# Antibody design against a Flavobacterium lipocalin-like protein

Target, a lipocalin-like protein from Flavobacterium: MKKLSILFLSVLALGLSTSSCSSDDDNEGTLEGKWELTEVGVGYDGKEAVGPVQNEGGCKTEIAEYLQDGKFTDTYSEYTNDKCNTSSETGTWTKDGSKITRKYTGDDETEVLEVLELTGSRLKTKITYTESGVTLSTISVYKKI

Starting Fv, numbered sequentially along each chain: VH: DVQLKQSGPGLVQPSQSLSITCTVSGFTDYLVGYHWVRQSPGKGLEWLGVIGELDFTLYNAAFISRLTISKDNSKSQVFFKMNSLQANDTGIYYCGRRNFGSPHNYWGQGTSVTVSS VL: DIQMTQTTSSLSASLGDRVTISCRASQDISKYLNWYQQKPDGTVKLLIYYTSRLYSGVPSRFSGSGSGTDYSLTISNLEQEDIATYFCQQDRFLRWTFGGGTKLEIK

A model of the two together, with the target as the first chain:
């Protein structure tokens, strides 16, 4: 999220629907819980390029936690100064259908995520951004832990 | 380690085209954007454009009519072509790589370009 | 486009001094503000990203702060190798914009 969104943080209010082609796990899941980031990607011109998250220095992968009271925590590590440095950020979330809206504490902006897949084990989301006629999405895939 | 090595001419005649190749070696991140930036005398640093995964591109509006950024993933190369150079296009041109999932920026050594009359 | 303004174009200070370089954005950039050091040989190094996060290998005497439209880079205990030009840059959007730079000289 945070590192992926550095490039794309200004998300337009208009969400885009895309088809999901996931197979095995069709049961709709519950967003509440802990989610570990496994893949990240870009969507452009109706295509996706998604691949495994890179863990420099063997640092822990991002964990996003959605709490039932509408609170949300994002924990991630960065490899700096030859060690893993862990940060945690908090905020609020709401969900309306396939749309997740998040707001970090101390940040005036909201993030709008489109849910592409949500099962008991897998969460795939995208944030869509348009700048000067170029429409891009950042894609995040999590596994439930 | 990721390295970006730039090639291209240092001296260009007015009205001609500038071509710079940025060759990427080392660790290949899956999701990156390749940015082009120049430093001109008196103007500082200017962002020129970006090409990224799935060949998305965005250009600085002042350059869009004469600038093309492209890449060849099979050769790990990014190409910069700017047409109709004038004297005020003299400067140092850089390719840079920005990872989506981390703050890592990698910069080429720069290509010094002089547009002579 | 977002304009990034560094009103101080050059700055002289003594070794050991604490120096602050300012940067202002034309609109709220939500802390997506980076600081770069450019040495005379043209090499560009990222110092600080997301306002205050120190990039790997950067000495702890560098720090950053700010929010909204107003940001600053602070160098404590100035050293000889800090002779460089310092640029702020926003990356809130795909299109990057840079400040005009602040050239730091040591007397």
């Amino acid at each position: 999220m945070k590192k992926l969104s550095i490039l794309f943080l200004s998300v337009l209010a208009l969400g885009l629907s895309t088809s999901s082609c996931s197979s095995d796990d069709d049961n709709e899941g519950t967003l509440e819980g802990k989610w570990e980031l496994t893949e990240v990607g870009v969507g452009y011109d109706g295509k996706e390029a998604v691949g495994p998250v890179q863990n420099e220095g063997g640092c822990k992968t991002e964990i996003a936690e959605y709490l039932q009271d509408g609170k949300f925590t994002d924990t991630y590590s960065e490899y700096t100064n030859d060690k893993c440095n862990t940060s945690s950020e908090t905020g609020t979330w709401t969900k309306d259908g396939s749309k997740i809206t998040r707001k970090y504490t101390g940040d005036d902006e909201t993030e709008v995520l489109e849910v592409l897949e949500l099962t008991g084990s897998r969460l795939k989301t995208k944030i869509t951004y348009t700048e000067s006629g170029v429409t891009l999405s950042t894609i995040s895939v999590y596994k439930k832990i | 380690d990721v390295q970006l090595k730039q090639s291209g001419p240092g001296l260009v005649q007015p009205s001609q085209s500038l071509s710079i190749t940025c060759t990427v070696s080392g660790f290949t991140d899956y999701l990156v954007g390749y940015h082009w930036v120049r430093q001109s005398p008196g103007k500082g640093l200017e962002w020129l454009g970006v090409i990224g995964e799935l060949d998305f591109t965005l250009y600085n509006a002042a350059f869009i009519s004469r600038l093309t950024i492209s890449k060849d993933n099979s050769k790990s190369q990014v190409f910069f072509k700017m047409n109709s150079l004038q004297a005020n296009d003299t400067g140092i041109y850089y390719c840079g790589r920005r990872n989506f999932g981390s703050p890592h920026n990698y910069w080429g050594q720069g290509t010094s370009v002089t547009v002579s009359s | 486009d977002i304009q990034m303004t560094q009103t101080t174009s050059s700055l002289s200070a003594s070794l050991g001094d604490r120096v602050t370089i300012s940067c202002r954005a034309s609109q709220d950039i939500s802390k997506y503000l980076n600081w770069y050091q450019q040495k005379p040989d043209g090499t560009v190094k990222l110092l600080i990203y997301y306002t205050s996060r120190l990039y790997s290998g950067v000495p702890s005497r560098f720090s950053g702060s700010g929010s909204g439209t107003d940001y600053s880079l602070t160098i404590s205990n100035l050293e000889q190798e800090d002779i460089a030009t310092y640029f702020c840059q926003q990356d809130r959007f795909l299109r990057w914009t840079f400040g005009g730079g602040t050239k730091l000289e040591i007397k």

All structures and outcomes here were predicted by a model, and no binding was measured.

## The CDR3 loops and their neighbors

Step 1 combined VH F100T/H104K with VL R95P. VH Phe100 had packed against target Leu7, Phe8 and Val42, VH His104 had hydrogen-bonded to target Glu56, and VL Arg95 to target Glu131 and Ser132. The combination was predicted to be deleterious. VH Lys104 formed a salt bridge with Glu56, but the other new residues made no lasting contact, probably a net loss.

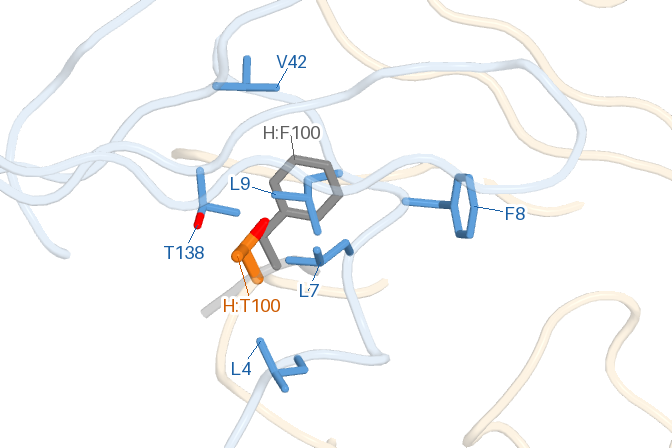
VH F100T near target Leu7, Phe8 and Val42, with the old side chain gray, the new one orange and target residues blue. These views use one predicted model apiece and draw its polar contacts as dashes; the discussion ignores those that don't recur across predictions.

Step 2 made VH Y30G/D55G. VH Tyr30 had rested on target Ala49, Val50 and Gly51, while VH Asp55 had grazed target Tyr44. By the model, this variant was less likely to bind. In a shifted pose, VH Gly30 made a backbone hydrogen bond to target Val11, perhaps a poor substitute for an aromatic surface.

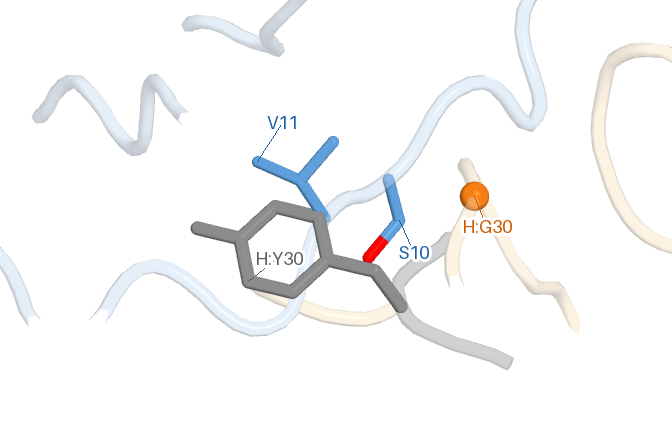
VH Y30G near target Ser10 and Val11, with the old binder overlaid on the new pose.

Step 3 paired VH F100I, at the same hydrophobic patch as in step 1, with VL F93W, where phenylalanine had touched target Tyr129. The pair was predicted to destabilize the complex. VH Ile100 moved to target Val11 and Val40, and VL Trp93 added target Glu131. Both still packed, so the contacts offered no clear explanation.

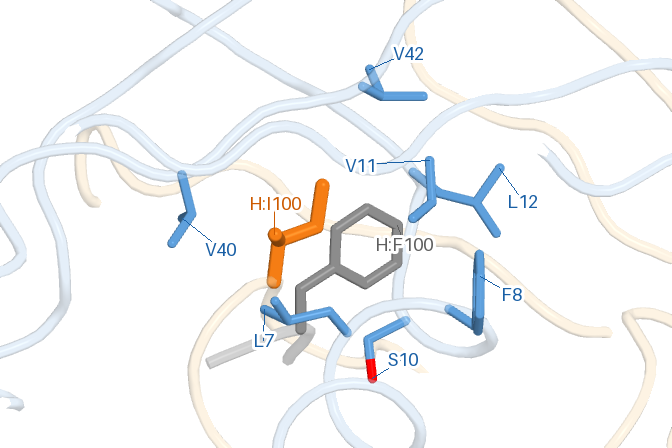
VH F100I among target Leu7, Phe8, Val11, Val40 and Val42.

Step 4 was VL R95E/W96F. Of these, only Arg95 had held the target, through Glu131 and Ser132. The predicted effect was deleterious. Neither replacement made steady contact, and a carboxylate may have been unwelcome near acidic target Glu131.

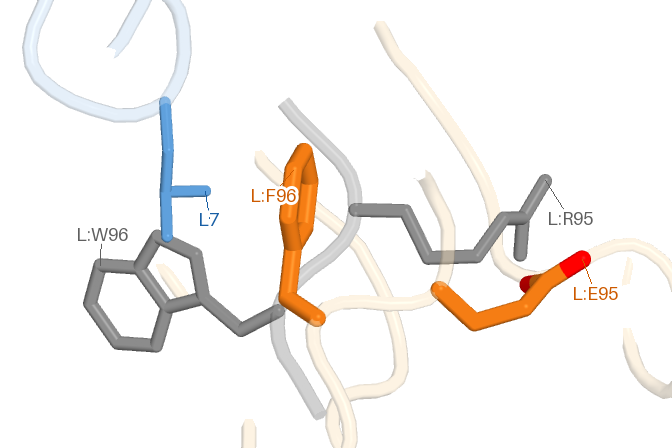
VL R95E/W96F near target Leu7, with the old binder overlaid on the new pose.

Step 5, VL F93S/R95P, replaced the partners of target Tyr129, Glu131 and Ser132. The model rated binding less likely. VL Ser93 merely brushed Glu131, and the salt bridge from VL Arg53 to target Glu78 disappeared. Proline, lacking a backbone NH and a polar side chain, probably could not reproduce arginine's hydrogen bonds.

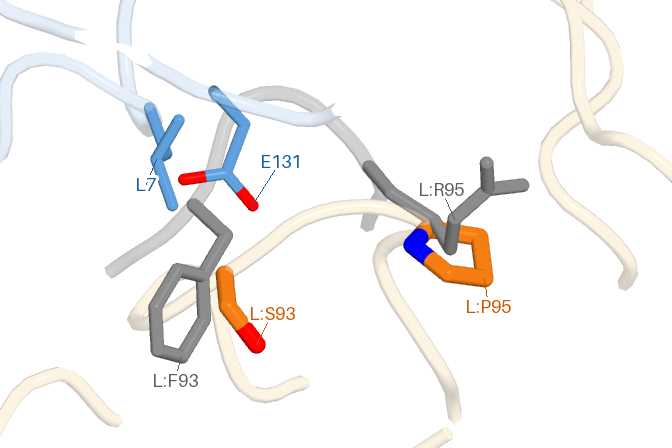
VL F93S/R95P near target Leu7 and Glu131, with the old binder overlaid on the new pose.

## Around the rim of the site

Step 6 joined VH D29S/T57S to VL D91N. VH Asp29 had made no steady contact, VH Thr57 had skimmed target Val134, and VL Asp91 target Ile6. The set was predicted to be neutral and was not kept. The replacements also stayed marginal, which probably explained the tolerance.

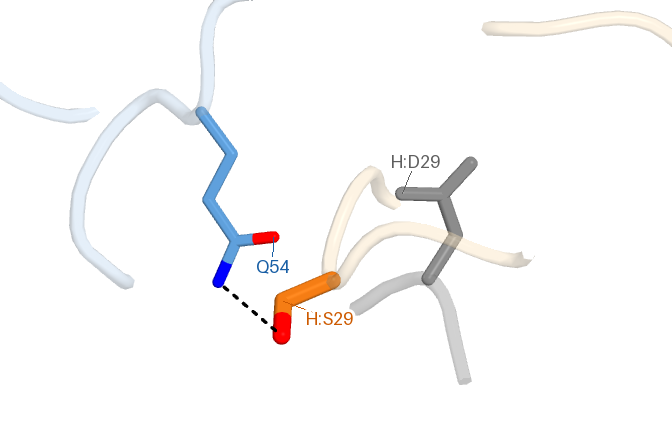
VH D29S beside target Gln54.

Step 7 brought together VH F56H and VL R53Q/F93V. VH Phe56 had packed on target Val42, Tyr44 and Leu136, VL Arg53 had paired with target Glu78, and VL Phe93 with target Tyr129. The model predicted a destabilized complex. Histidine lost Val42, glutamine lost the salt bridge and valine lost Tyr129, and any of these could have mattered.

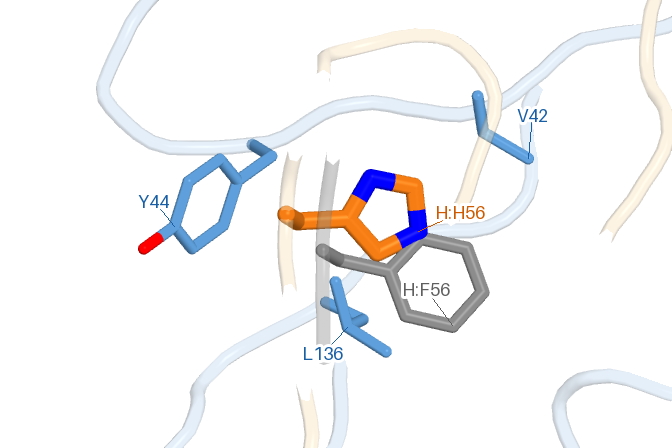
VH F56H with target Val42, Tyr44 and Leu136.

Step 8 made VH S102G/H104K and VL Y32N. VH Ser102 had lacked a steady partner, VH His104 had bonded to target Glu56, and VL Tyr32 had grazed target Ser5. These changes were predicted to be beneficial, and the variant became the incumbent. VH Lys104 formed a salt bridge with Glu56 and a hydrogen bond to the target Tyr79 backbone, while the other two made no steady contact. Charge pairing was a plausible cause, although the lysine was never tested alone and had not rescued step 1.

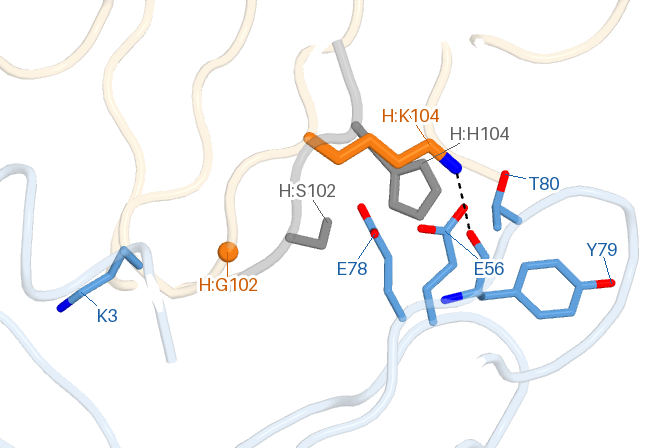
VH H104K/S102G near target Glu56, Glu78 and Tyr79, with the old binder overlaid on the new pose.

Step 9 combined VH R98M/F100N with VL F93R. In the incumbent, VH Arg98 had no steady contact, VH Phe100 lay on target Ile6, and VL Phe93 only brushed target Leu9 and Glu131. Predicted stability was essentially unchanged, so the incumbent stayed. VH Asn100 barely reached the target, but VL Arg93 formed a salt bridge with target Glu109, possibly offsetting the lost packing.

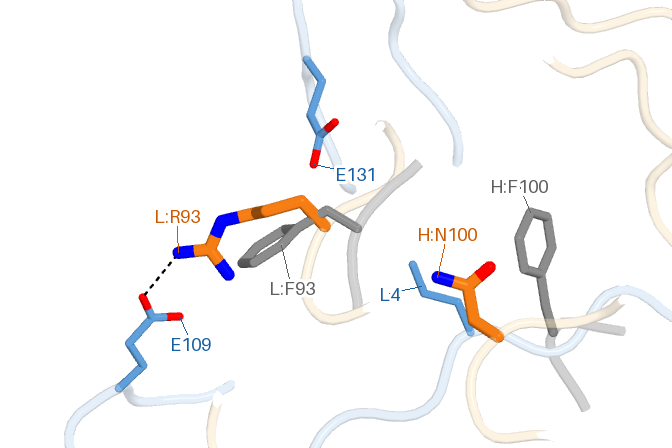
VH F100N and VL F93R near target Leu4, Glu109 and Glu131.

## The target strands and the Glu131 region

Step 10 was VH Y30R/L58K. VH Tyr30 had covered target Ala49 to Gly51, and VH Leu58 had packed on target Glu131 and Val134. Binding became less likely, by the model. The arginine moved to target Pro52 and Gln54, and the lysine only grazed target Ser132. Neither found a salt bridge, so both probably surrendered packing for little return.

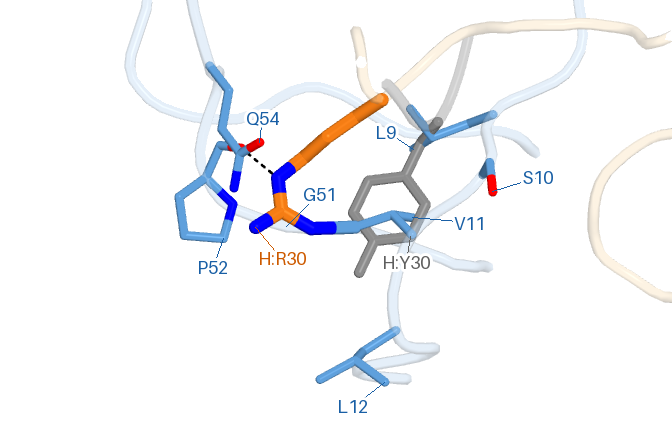
VH Y30R near target Gly51, Pro52 and Gln54.

Step 11 made VH E53L and VL L54T/L94I. VH Glu53 had touched target Val42, and VL Leu54 had skimmed target Thr80. VL Leu94 had packed on target Tyr129 and Glu131, with a backbone hydrogen bond to the latter. The trio was predicted to be deleterious. VH Leu53 gained target Leu9 to Val11, and VL Ile94 kept its backbone bond, but VH Leu54 lost target Gly43 and Glu48. The new contacts may have come at the expense of the existing fit.

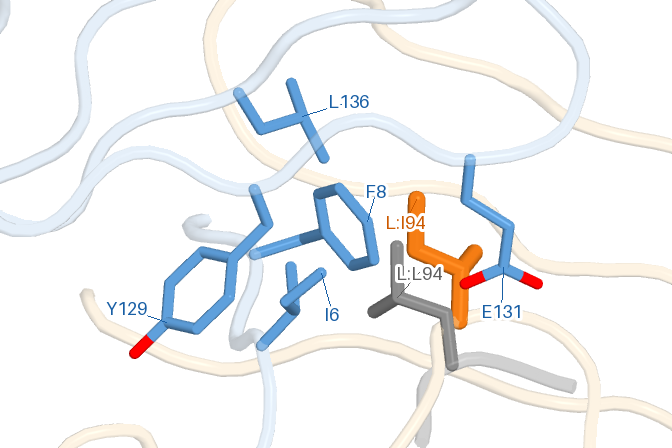
VL L94I among target Ile6, Phe8, Tyr129, Glu131 and Leu136.

Step 12 introduced VH F27W/L54Y and VL L54F. VH Phe27 had lain against target Gln54 and Glu56, VH Leu54 against target Val42 to Tyr44 and Lys47 to Ala49, and VL Leu54 lightly against target Thr80. The changes were predicted to be strongly deleterious. No reliable pose emerged, so crowding by the larger rings remained only a guess.

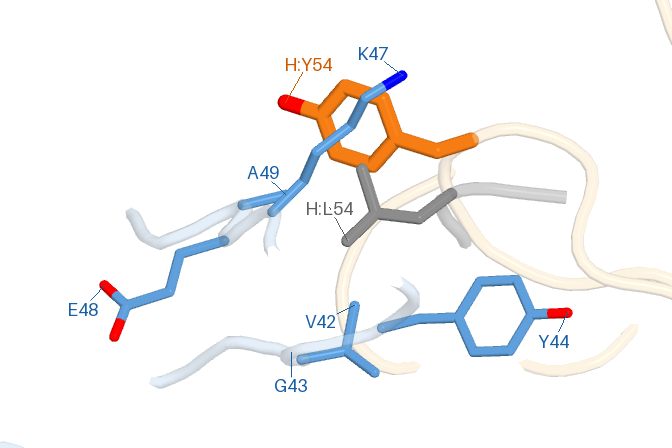
VH L54Y placed on the earlier pose, beside target Val42 to Tyr44 and Lys47 to Ala49.

Step 13 was VL R92Q/L94K. VL Arg92 had engaged target Ile6 and formed a salt bridge with target Glu109, while VL Leu94 had held target Tyr129 and Glu131. This pair was predicted to destabilize the complex. The lysine hydrogen-bonded to both of leucine's partners, but the glutamine made no steady contact, making the lost arginine a reasonable suspect.

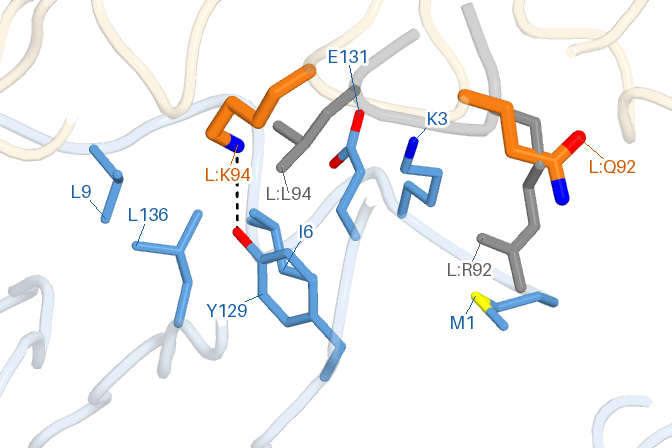
VL R92Q/L94K near target Ile6, Tyr129, Glu131 and Leu136.

## The heavy-chain loops and nearby positions

Step 14 combined VH T28E/G102E with VL N32Q. Only VH Thr28 had touched the target, faintly, at Gln54. The prediction was neutral, and the incumbent was retained. The new side chains only brushed Gln54 or the target's N-terminal segment, probably too lightly to matter.

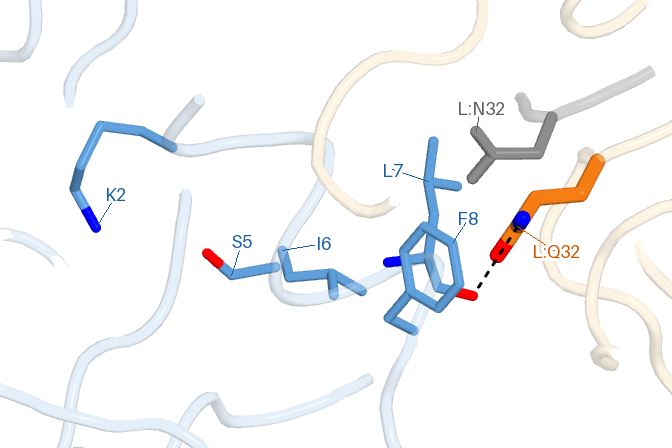
VL N32Q near target Ser5, Ile6 and Leu7.

Step 15 made VH L54Y/T57S/G101V. VH Leu54 had occupied its site around target Tyr44, while VH Thr57 and Gly101 had grazed target Val134 and Lys3, respectively. The variant was less likely to bind, by the model. The tyrosine kept only target Val42 and Ala49, and the other replacements stayed peripheral. Since T57S had appeared in a neutral step, poor fit of the tyrosine was a likely contributor.

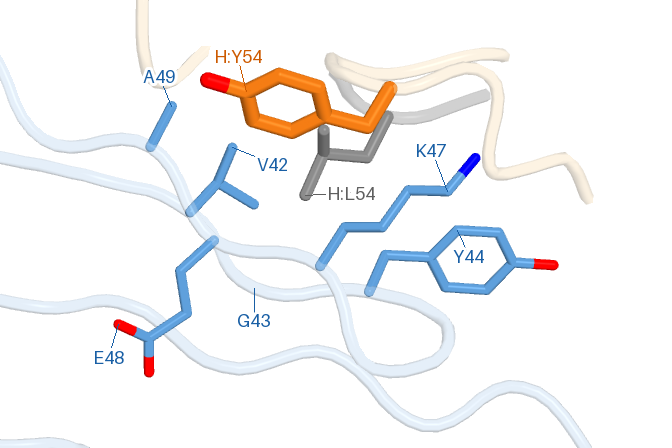
VH L54Y with target Val42 to Tyr44 and Lys47 to Ala49.

Step 16 was VH N99Y/G101F. VH Asn99 had made no steady contact, and VH Gly101 had barely reached target Lys3. The pair was predicted to stabilize the complex and was carried forward. In a shifted pose, VH Tyr99 packed on target Gln54, which VH Phe27 released, and VH Phe101 covered target Val40, Gly41, Val42 and Thr138. A ring can lie close against a strand at a glycine, so added burial probably helped, though neither change was isolated.

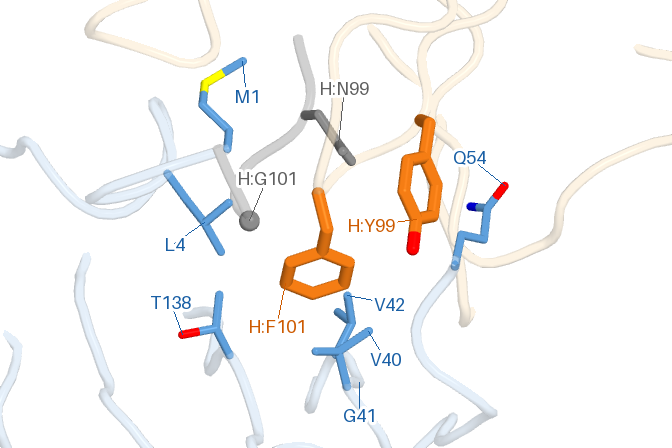
VH G101F/N99Y with target Val40 to Val42, Gln54 and Thr138.

Step 17 made VH L54A/K104I. VH Leu54 had packed on target Gly43, Tyr44 and Lys47 to Ala49, while VH Lys104 now hydrogen-bonded to target Gln54 and lay against target Glu56. The model predicted severe destabilization. Neither replacement held the target, presumably because alanine was too short and isoleucine offered no polar group.

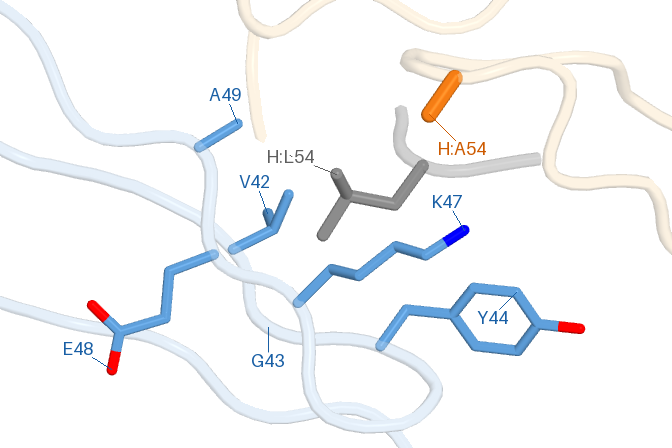
VH L54A beside target Val42 to Tyr44 and Lys47 to Ala49.

## The interface as a whole

The best design was the incumbent from step 16, carrying VH N99Y/G101F/S102G/H104K and VL Y32N. It was predicted to be far more likely to bind than the start, with a confidently modelled interface.

Its sequence: VH: DVQLKQSGPGLVQPSQSLSITCTVSGFTDYLVGYHWVRQSPGKGLEWLGVIGELDFTLYNAAFISRLTISKDNSKSQVFFKMNSLQANDTGIYYCGRRYFFGPKNYWGQGTSVTVSS VL: DIQMTQTTSSLSASLGDRVTISCRASQDISKNLNWYQQKPDGTVKLLIYYTSRLYSGVPSRFSGSGSGTDYSLTISNLEQEDIATYFCQQDRFLRWTFGGGTKLEIK

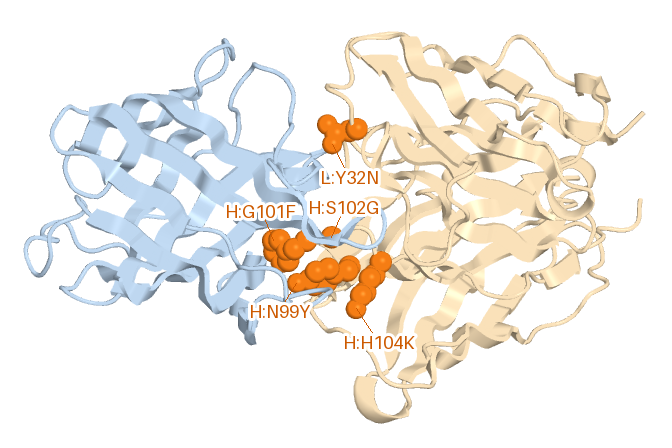
The final complex, with the target pale blue, the binder pale orange and side chains that differ from the start shown as orange spheres.

The predictions favored hydrophobic packing on the target's strands: leucine at VH 54 between target Tyr44 and Ala49, aromatics at VH 30, 56 and 101 against target Gly51, Leu136 and Val40 to Val42, respectively, and leucine at VH 58 on target Val134. Near target Gln54 and Glu56, they favored tyrosine at VH 99 and lysine at VH 104. On the light chain, they favored arginines at VL 53 and 92 for target Glu78 and Glu109, and VL Leu94 and Arg95 for hydrogen bonds around target Glu131.

Because changes always came in groups, these preferences remained inferences. The model tolerated variation at VH 28 and 102 and VL 32. It disfavored variants that made VH Leu54 larger or smaller, put charges at VH 30 and 58, or gave up the light-chain arginines facing the target's glutamates.